The target is a nuclease family protein from Alphaproteobacteria.

Target sequence: MTFLFIFFAAQLSCSPSVTDGDTIRCGEERIRLLGIDAPEMGGKCRPGRVCVAGDPKASKANLVRLMKVGPYKIERVGTDRYGRTLALVTAGGVDVGCAQLKAGQAVYVAKWDKGGRVRKACGL

Starting nanobody, numbered sequentially along the chain: QVQLQESGGGLVQPGGSLRLSCAASGSTSSIIFMGWYRQPPGKQREWVATIWDSGIISYADSVKGRFAISRDNAKNTVYLQMNDLKPEDTAVYYCNAYLVSGDSWGQGTQVTVSS

All structures and outcomes here come from computational prediction, and none from experiment.

## Round 1

Y98D/G102E put two acids into the binder's CDR3. Y98 had hydrogen-bonded to target N62 and packed against R65 and L66, all helical residues, while G102 grazed R65. The pair was computed to be strongly unfavorable. No reliable binding mode emerged, suggesting that negative charge near R65 could not substitute for the ring.

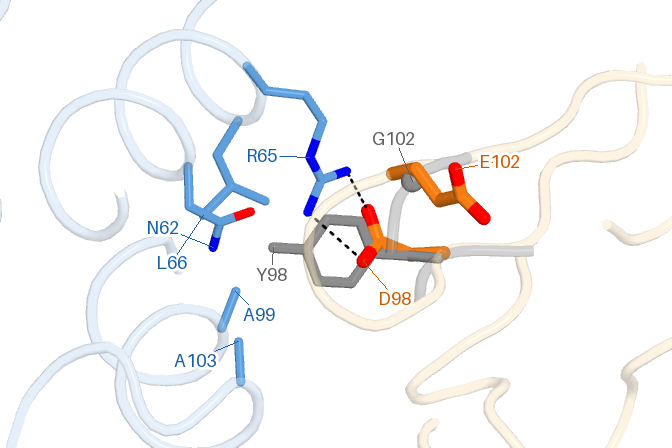
Y98D/G102E near target N62, R65 and L66, with old side chains gray, new ones orange and target residues blue. In every panel, a dashed line is a polar contact in that particular model; the text goes by what most predictions agree on, which may be fewer bonds.

## Round 2

L99G removed a CDR3 side chain from a residue whose backbone hydrogen-bonded to target R65. Computed binding went down. G99 made no stable contact, and binder V100 lost its hold on target R65 and A103, perhaps because glycine loosened the loop.

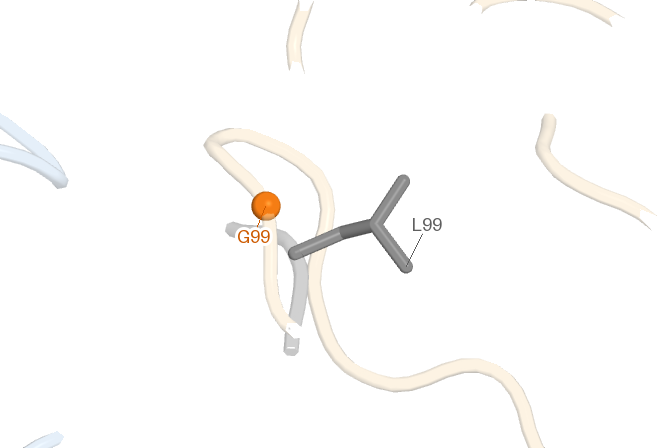
L99G, with no target residue near enough to draw.

## Round 3

T50S trimmed a methyl group from a CDR2 residue that lightly touched the target's G92, G93 and V94 loop. The variant was predicted to bind worse. Serine only brushed G92 and V94, and probably left this nonpolar spot underfilled.

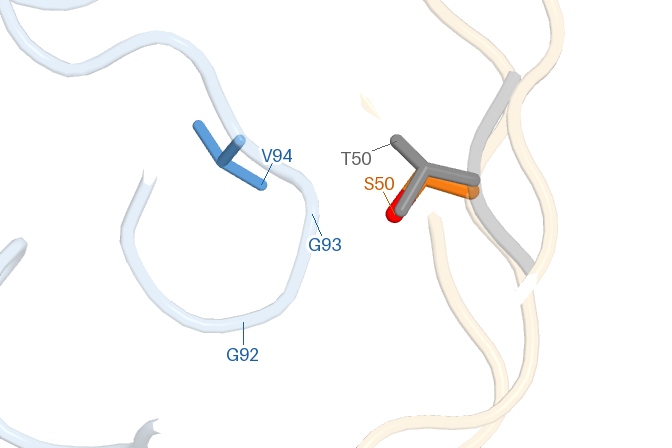
T50S beside target G92, G93 and V94.

## Round 4

D53Q/V100M changed CDR2's salt-bridge partner for target K102, along with a CDR3 valine that lay against A103 and bonded to R65 through its backbone. The result was expected to be a weaker binder. Q53 made no lasting contact, and M100 kept only the A103 packing. Either lost polar interaction could have been responsible.

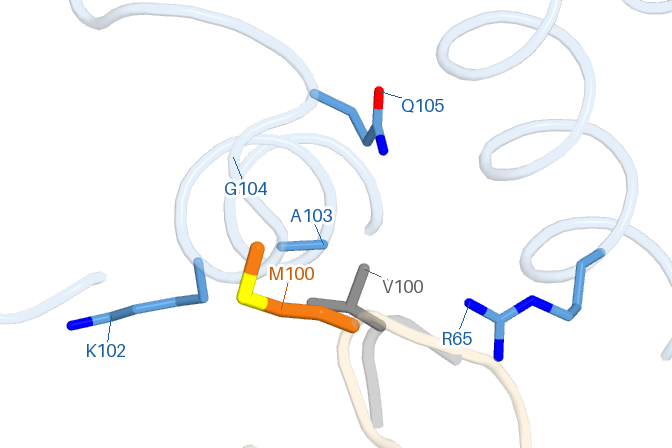
V100M near target R65, K102 and A103.

## Round 5

Y98I replaced only the tyrosine that rested on target N62, R65 and L66. It was predicted to be severely deleterious. The complex could no longer be modelled with confidence, so hydrophobicity alone seemed insufficient: a branched side chain probably could not cover the helix as a flat ring did.

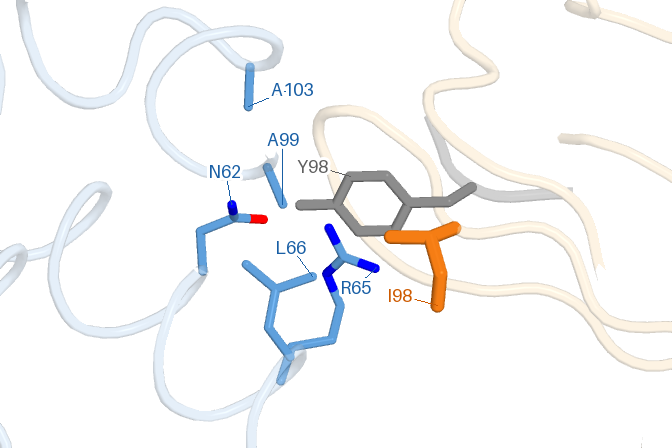
Y98I facing target N62, R65 and L66.

## Round 6

S58Y/Y98L/L99F altered the same tyrosine, its neighbor that bonded to target R65, and a CDR2 serine hydrogen-bonded to the backbone of target G93. Computed binding fell sharply. No dependable pose was found. Losing the ring at 98 may have sufficed, leaving the other replacements unjudged.

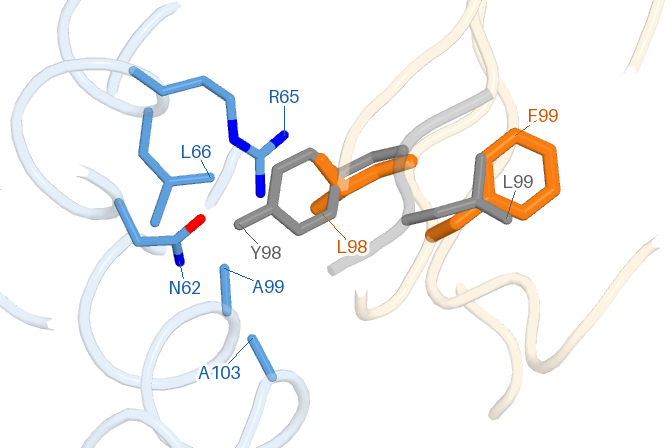
Y98L/L99F near target N62, R65 and L66.

## Round 7

F33M/Y98R exchanged two aromatics that shared target L66. F33, in CDR1, also packed against V94, and Y98 against R65. This variant was predicted to bind far worse. Its placement was uncertain; plausibly, L66 lost its cover while the new arginine repelled R65.

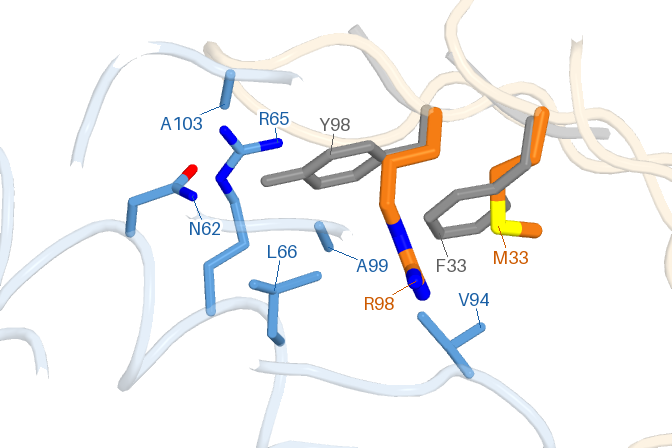
F33M/Y98R laid onto the incumbent's pose, near target R65, L66 and V94.

## Round 8

S54Y/S58M enlarged two CDR2 serines. S54 had skimmed target K102 and C122, and S58 had bonded to the G93 backbone. The pair was predicted to be neutral, and the incumbent stayed.

Y54 packed against target K102, C122 and G123 and hydrogen-bonded to the A121 backbone. However, M58 merely leaned on G93, and binder W52 and D53 lost their packing and salt bridge with K102. Gains and losses apparently cancelled.

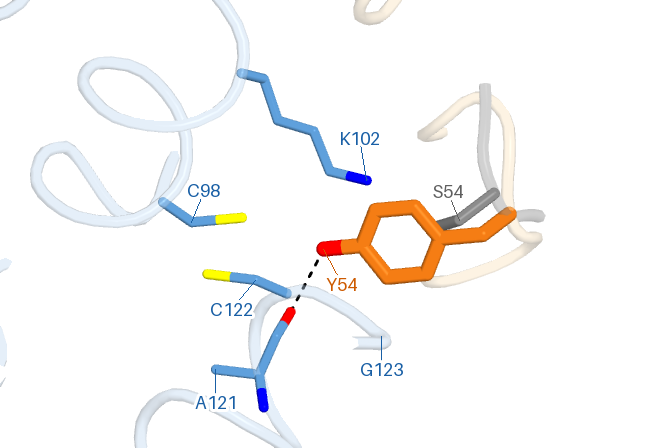
S54Y among target K102, A121, C122 and G123.

## Round 9

F33G/V100I/G102W removed the ring on target L66 and V94, enlarged the valine contacting R65 and A103, and added bulk where glycine had grazed R65. The combination was computed to be highly unfavorable. No convincing complex formed. A cavity left by F33 was one possible cause, crowding in CDR3 another.

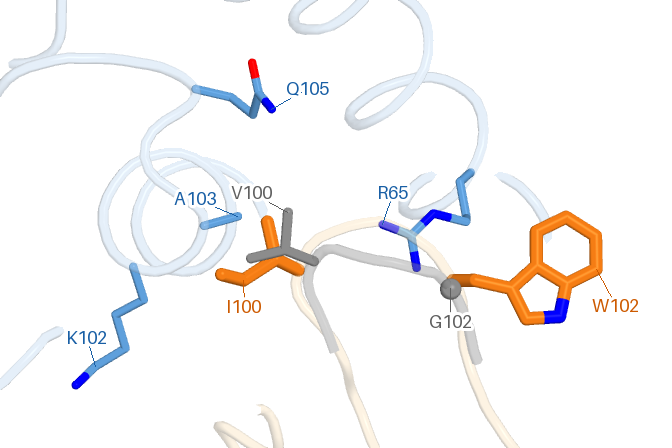
V100I/G102W laid onto the incumbent's pose, near target R65, K102 and A103.

## Round 10

T50L/I56K changed two CDR2 residues: T50 had only skirted target G92, G93 and V94, whereas I56 had packed against C122. Computed binding went up, and this variant became the incumbent.

L50 now packed against V94, and K56 hydrogen-bonded to the backbone of target A121. Better nonpolar filling and the new polar contact may each have helped, but their effects were not separated.

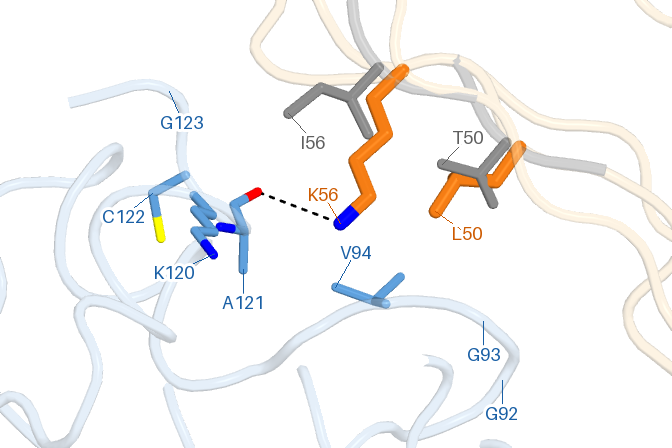
T50L/I56K near target V94, A121 and C122.

## Round 11

F33M/L50V replaced two residues that both rested on target V94 in the new incumbent. The pair was predicted to be deleterious. Both replacements still reached V94, while binder Y98 gained packing and a backbone hydrogen bond with target A99, and binder D103 packed against R65. These contacts did not explain the decline.

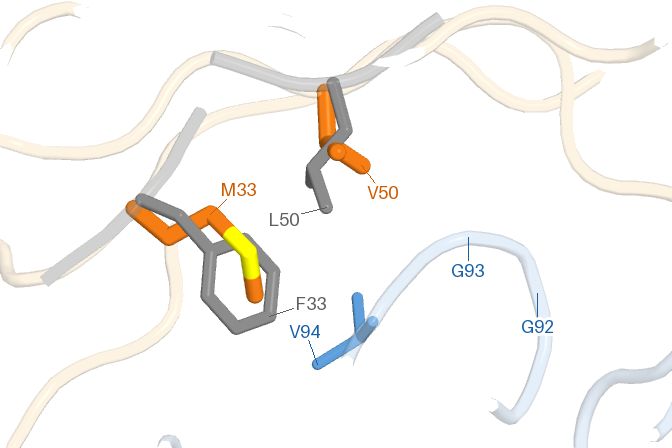
F33M/L50V beside target G92, G93 and V94.

## Round 12

L50T/Y98K/D103A restored threonine where leucine met target V94, replaced the ring on N62, R65 and L66, and removed CDR3's salt bridge to R65. A much weaker binder was expected. The pose became unreliable, as with every earlier replacement of Y98, and adding a positive charge while deleting an acid near R65 may have compounded the loss.

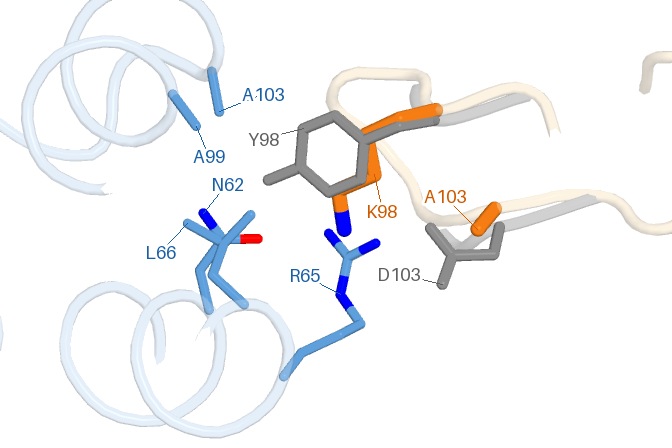
Y98K/D103A laid onto the incumbent's pose, near target N62, R65 and L66.

## Round 13

Y98F/S101G/G102Y reworked CDR3. Y98 had hydrogen-bonded to target N62 and covered R65 and L66, S101 had no consistent contact, and G102 had brushed R65. The variant was predicted to bind better and took over as incumbent.

F98 packed against all three helix residues, suggesting that the ring mattered and the hydroxyl was dispensable. G101 lightly touched N62 and R65, and Y102 only R65. Glycine may have let the loop settle, though no replacement could be credited individually.

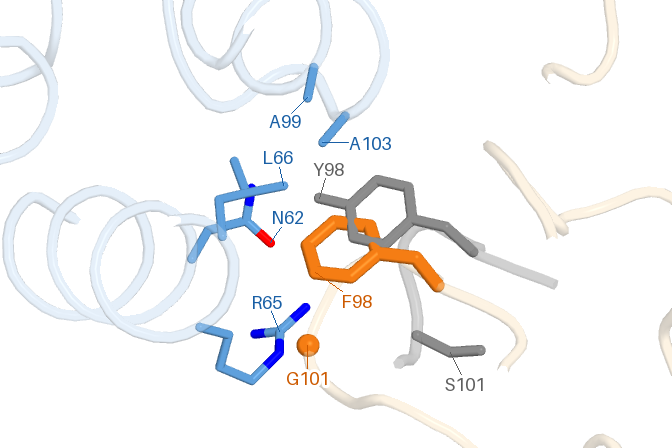
Y98F/S101G near target N62, R65 and L66.

## Round 14

G101R/Y102N replaced two CDR3 residues in glancing contact with target R65, the glycine also with N62. The change was computed to be unfavorable. N102 gained a backbone hydrogen bond to R65, but R101 only skimmed that residue. Like charges, lost glycine flexibility or the missing tyrosine could have outweighed the bond.

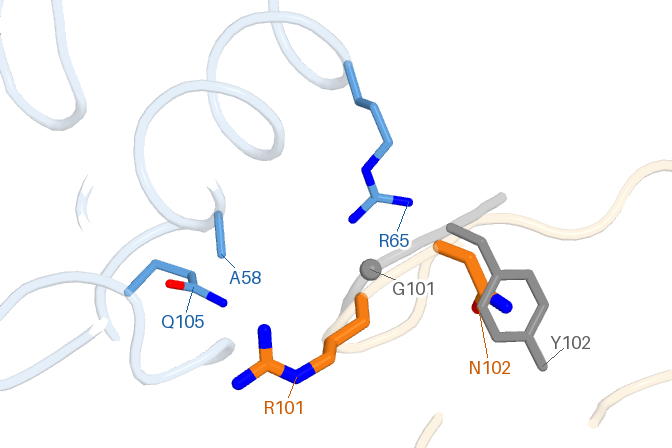
G101R/Y102N near target A58, R65 and Q105.

## Round 15

L50V shortened the CDR2 side chain lying against target V94. It was predicted to be beneficial and was carried forward. Valine kept that contact, and the binder's framework W47 gained packing against target P71, perhaps because the smaller residue allowed closer seating. This pointed to F33M as the likelier liability in round 11, although CDR3 had changed since then.

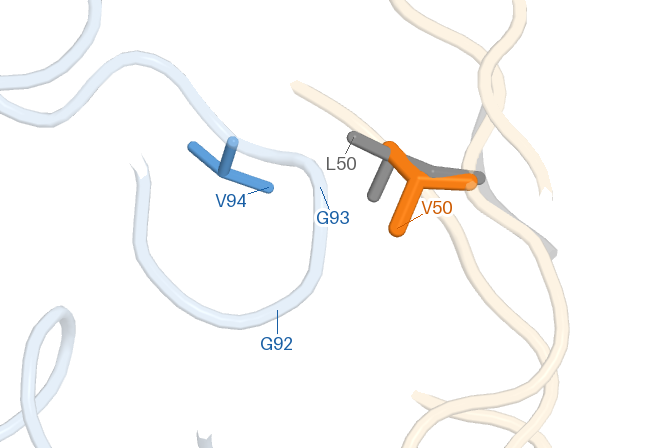
L50V beside target G92, G93 and V94.

## Round 16

S58R replaced the serine that sat against target G93 and hydrogen-bonded to its backbone. Computed binding dropped. Arginine lost the bond and scarcely reached G93, so a short polar side chain seemed better matched to this close backbone approach.

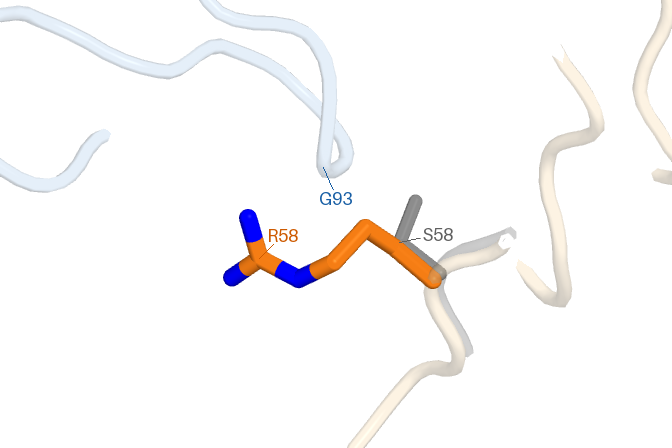
S58R next to target G93.

## Round 17

I32E/F98W put an acid where CDR1 had packed against target K102 and A103, and enlarged the ring on N62, R65 and L66. The pair was predicted to be strongly deleterious. No trustworthy pose remained. Tryptophan may have been too large, or glutamate poorly suited to a nonpolar contact despite the nearby lysine.

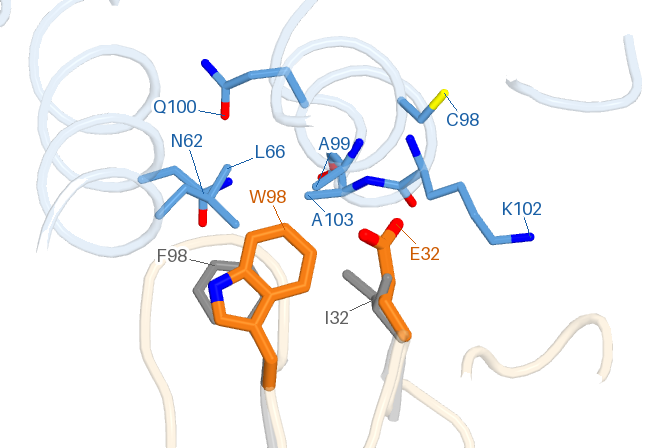
I32E/F98W laid onto the incumbent's pose, near target N62, L66, K102 and A103.

## Round 18

F33K/S58Y/F98V replaced the ring on target L66 and V94, the serine bonded to G93, and the ring on N62, R65 and L66. The variant was expected to be a far weaker binder. It had no well-defined binding mode, consistent with stripping both aromatics from L66 and placing a charge on a hydrophobic patch.

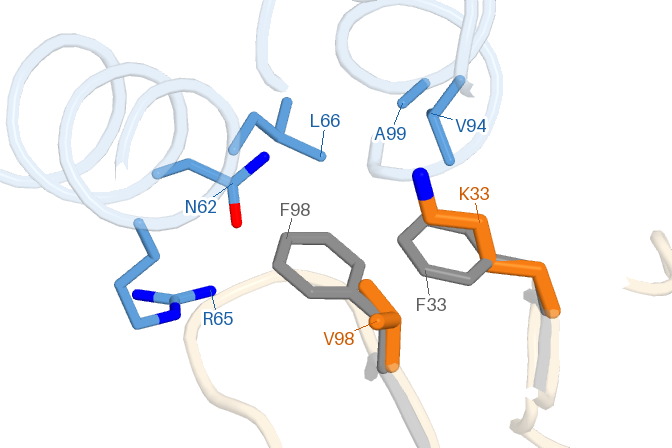
F33K/F98V laid onto the incumbent's pose, near target R65, L66 and V94.

## The resulting design

The best design came from round 15 and carried T50V/I56K/S101G/G102Y/Y98F. It was predicted to bind far better than the starting nanobody, with a confidently modelled interface.

Final sequence: QVQLQESGGGLVQPGGSLRLSCAASGSTSSIIFMGWYRQPPGKQREWVAVIWDSGKISYADSVKGRFAISRDNAKNTVYLQMNDLKPEDTAVYYCNAFLVGYDSWGQGTQVTVSS

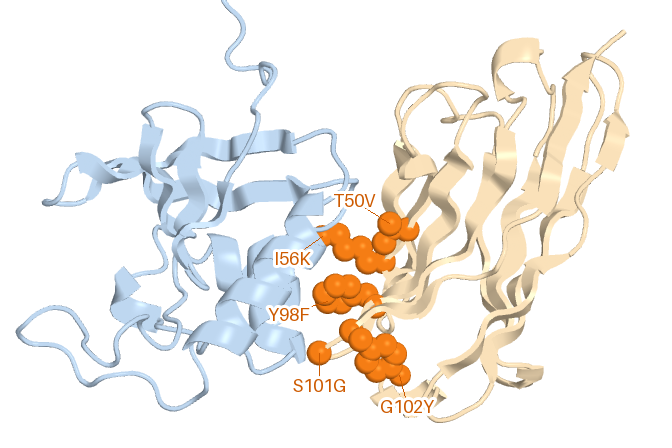
The whole final complex, with the target pale blue, the binder pale orange and side chains that differ from the start as orange spheres.

## What the predictions favor

Above all, the predictions favored phenylalanine or tyrosine at binder position 98, against target N62, R65 and L66. Every variant with anything else there lost a reliable pose, though only isoleucine was tested alone. Binder F33, bridging target L66 and V94, also appeared worth keeping, on evidence from combined replacements.

Against the target's G92 to V94 loop, the models preferred a compact hydrophobic residue at binder position 50, with valine best of those tried, and serine at 58. Framework W47 contacted target P71, G92 and G93, while Y37 covered V69; neither was varied.

Target K102 was held by nonpolar packing from binder I32 and W52 and a salt bridge from D53. Target R65 took backbone hydrogen bonds from binder L99 and G101 in the final model, and binder V100 rested on A103. The A121 bond from binder K56 was not retained, so its value remained uncertain.

The predictions argued against serine at binder position 50, arginine at 58 and glycine at 99. More tentatively, they disfavored removing the acid at 53, adding positive charge near target R65, and putting charges on the hydrophobic contacts.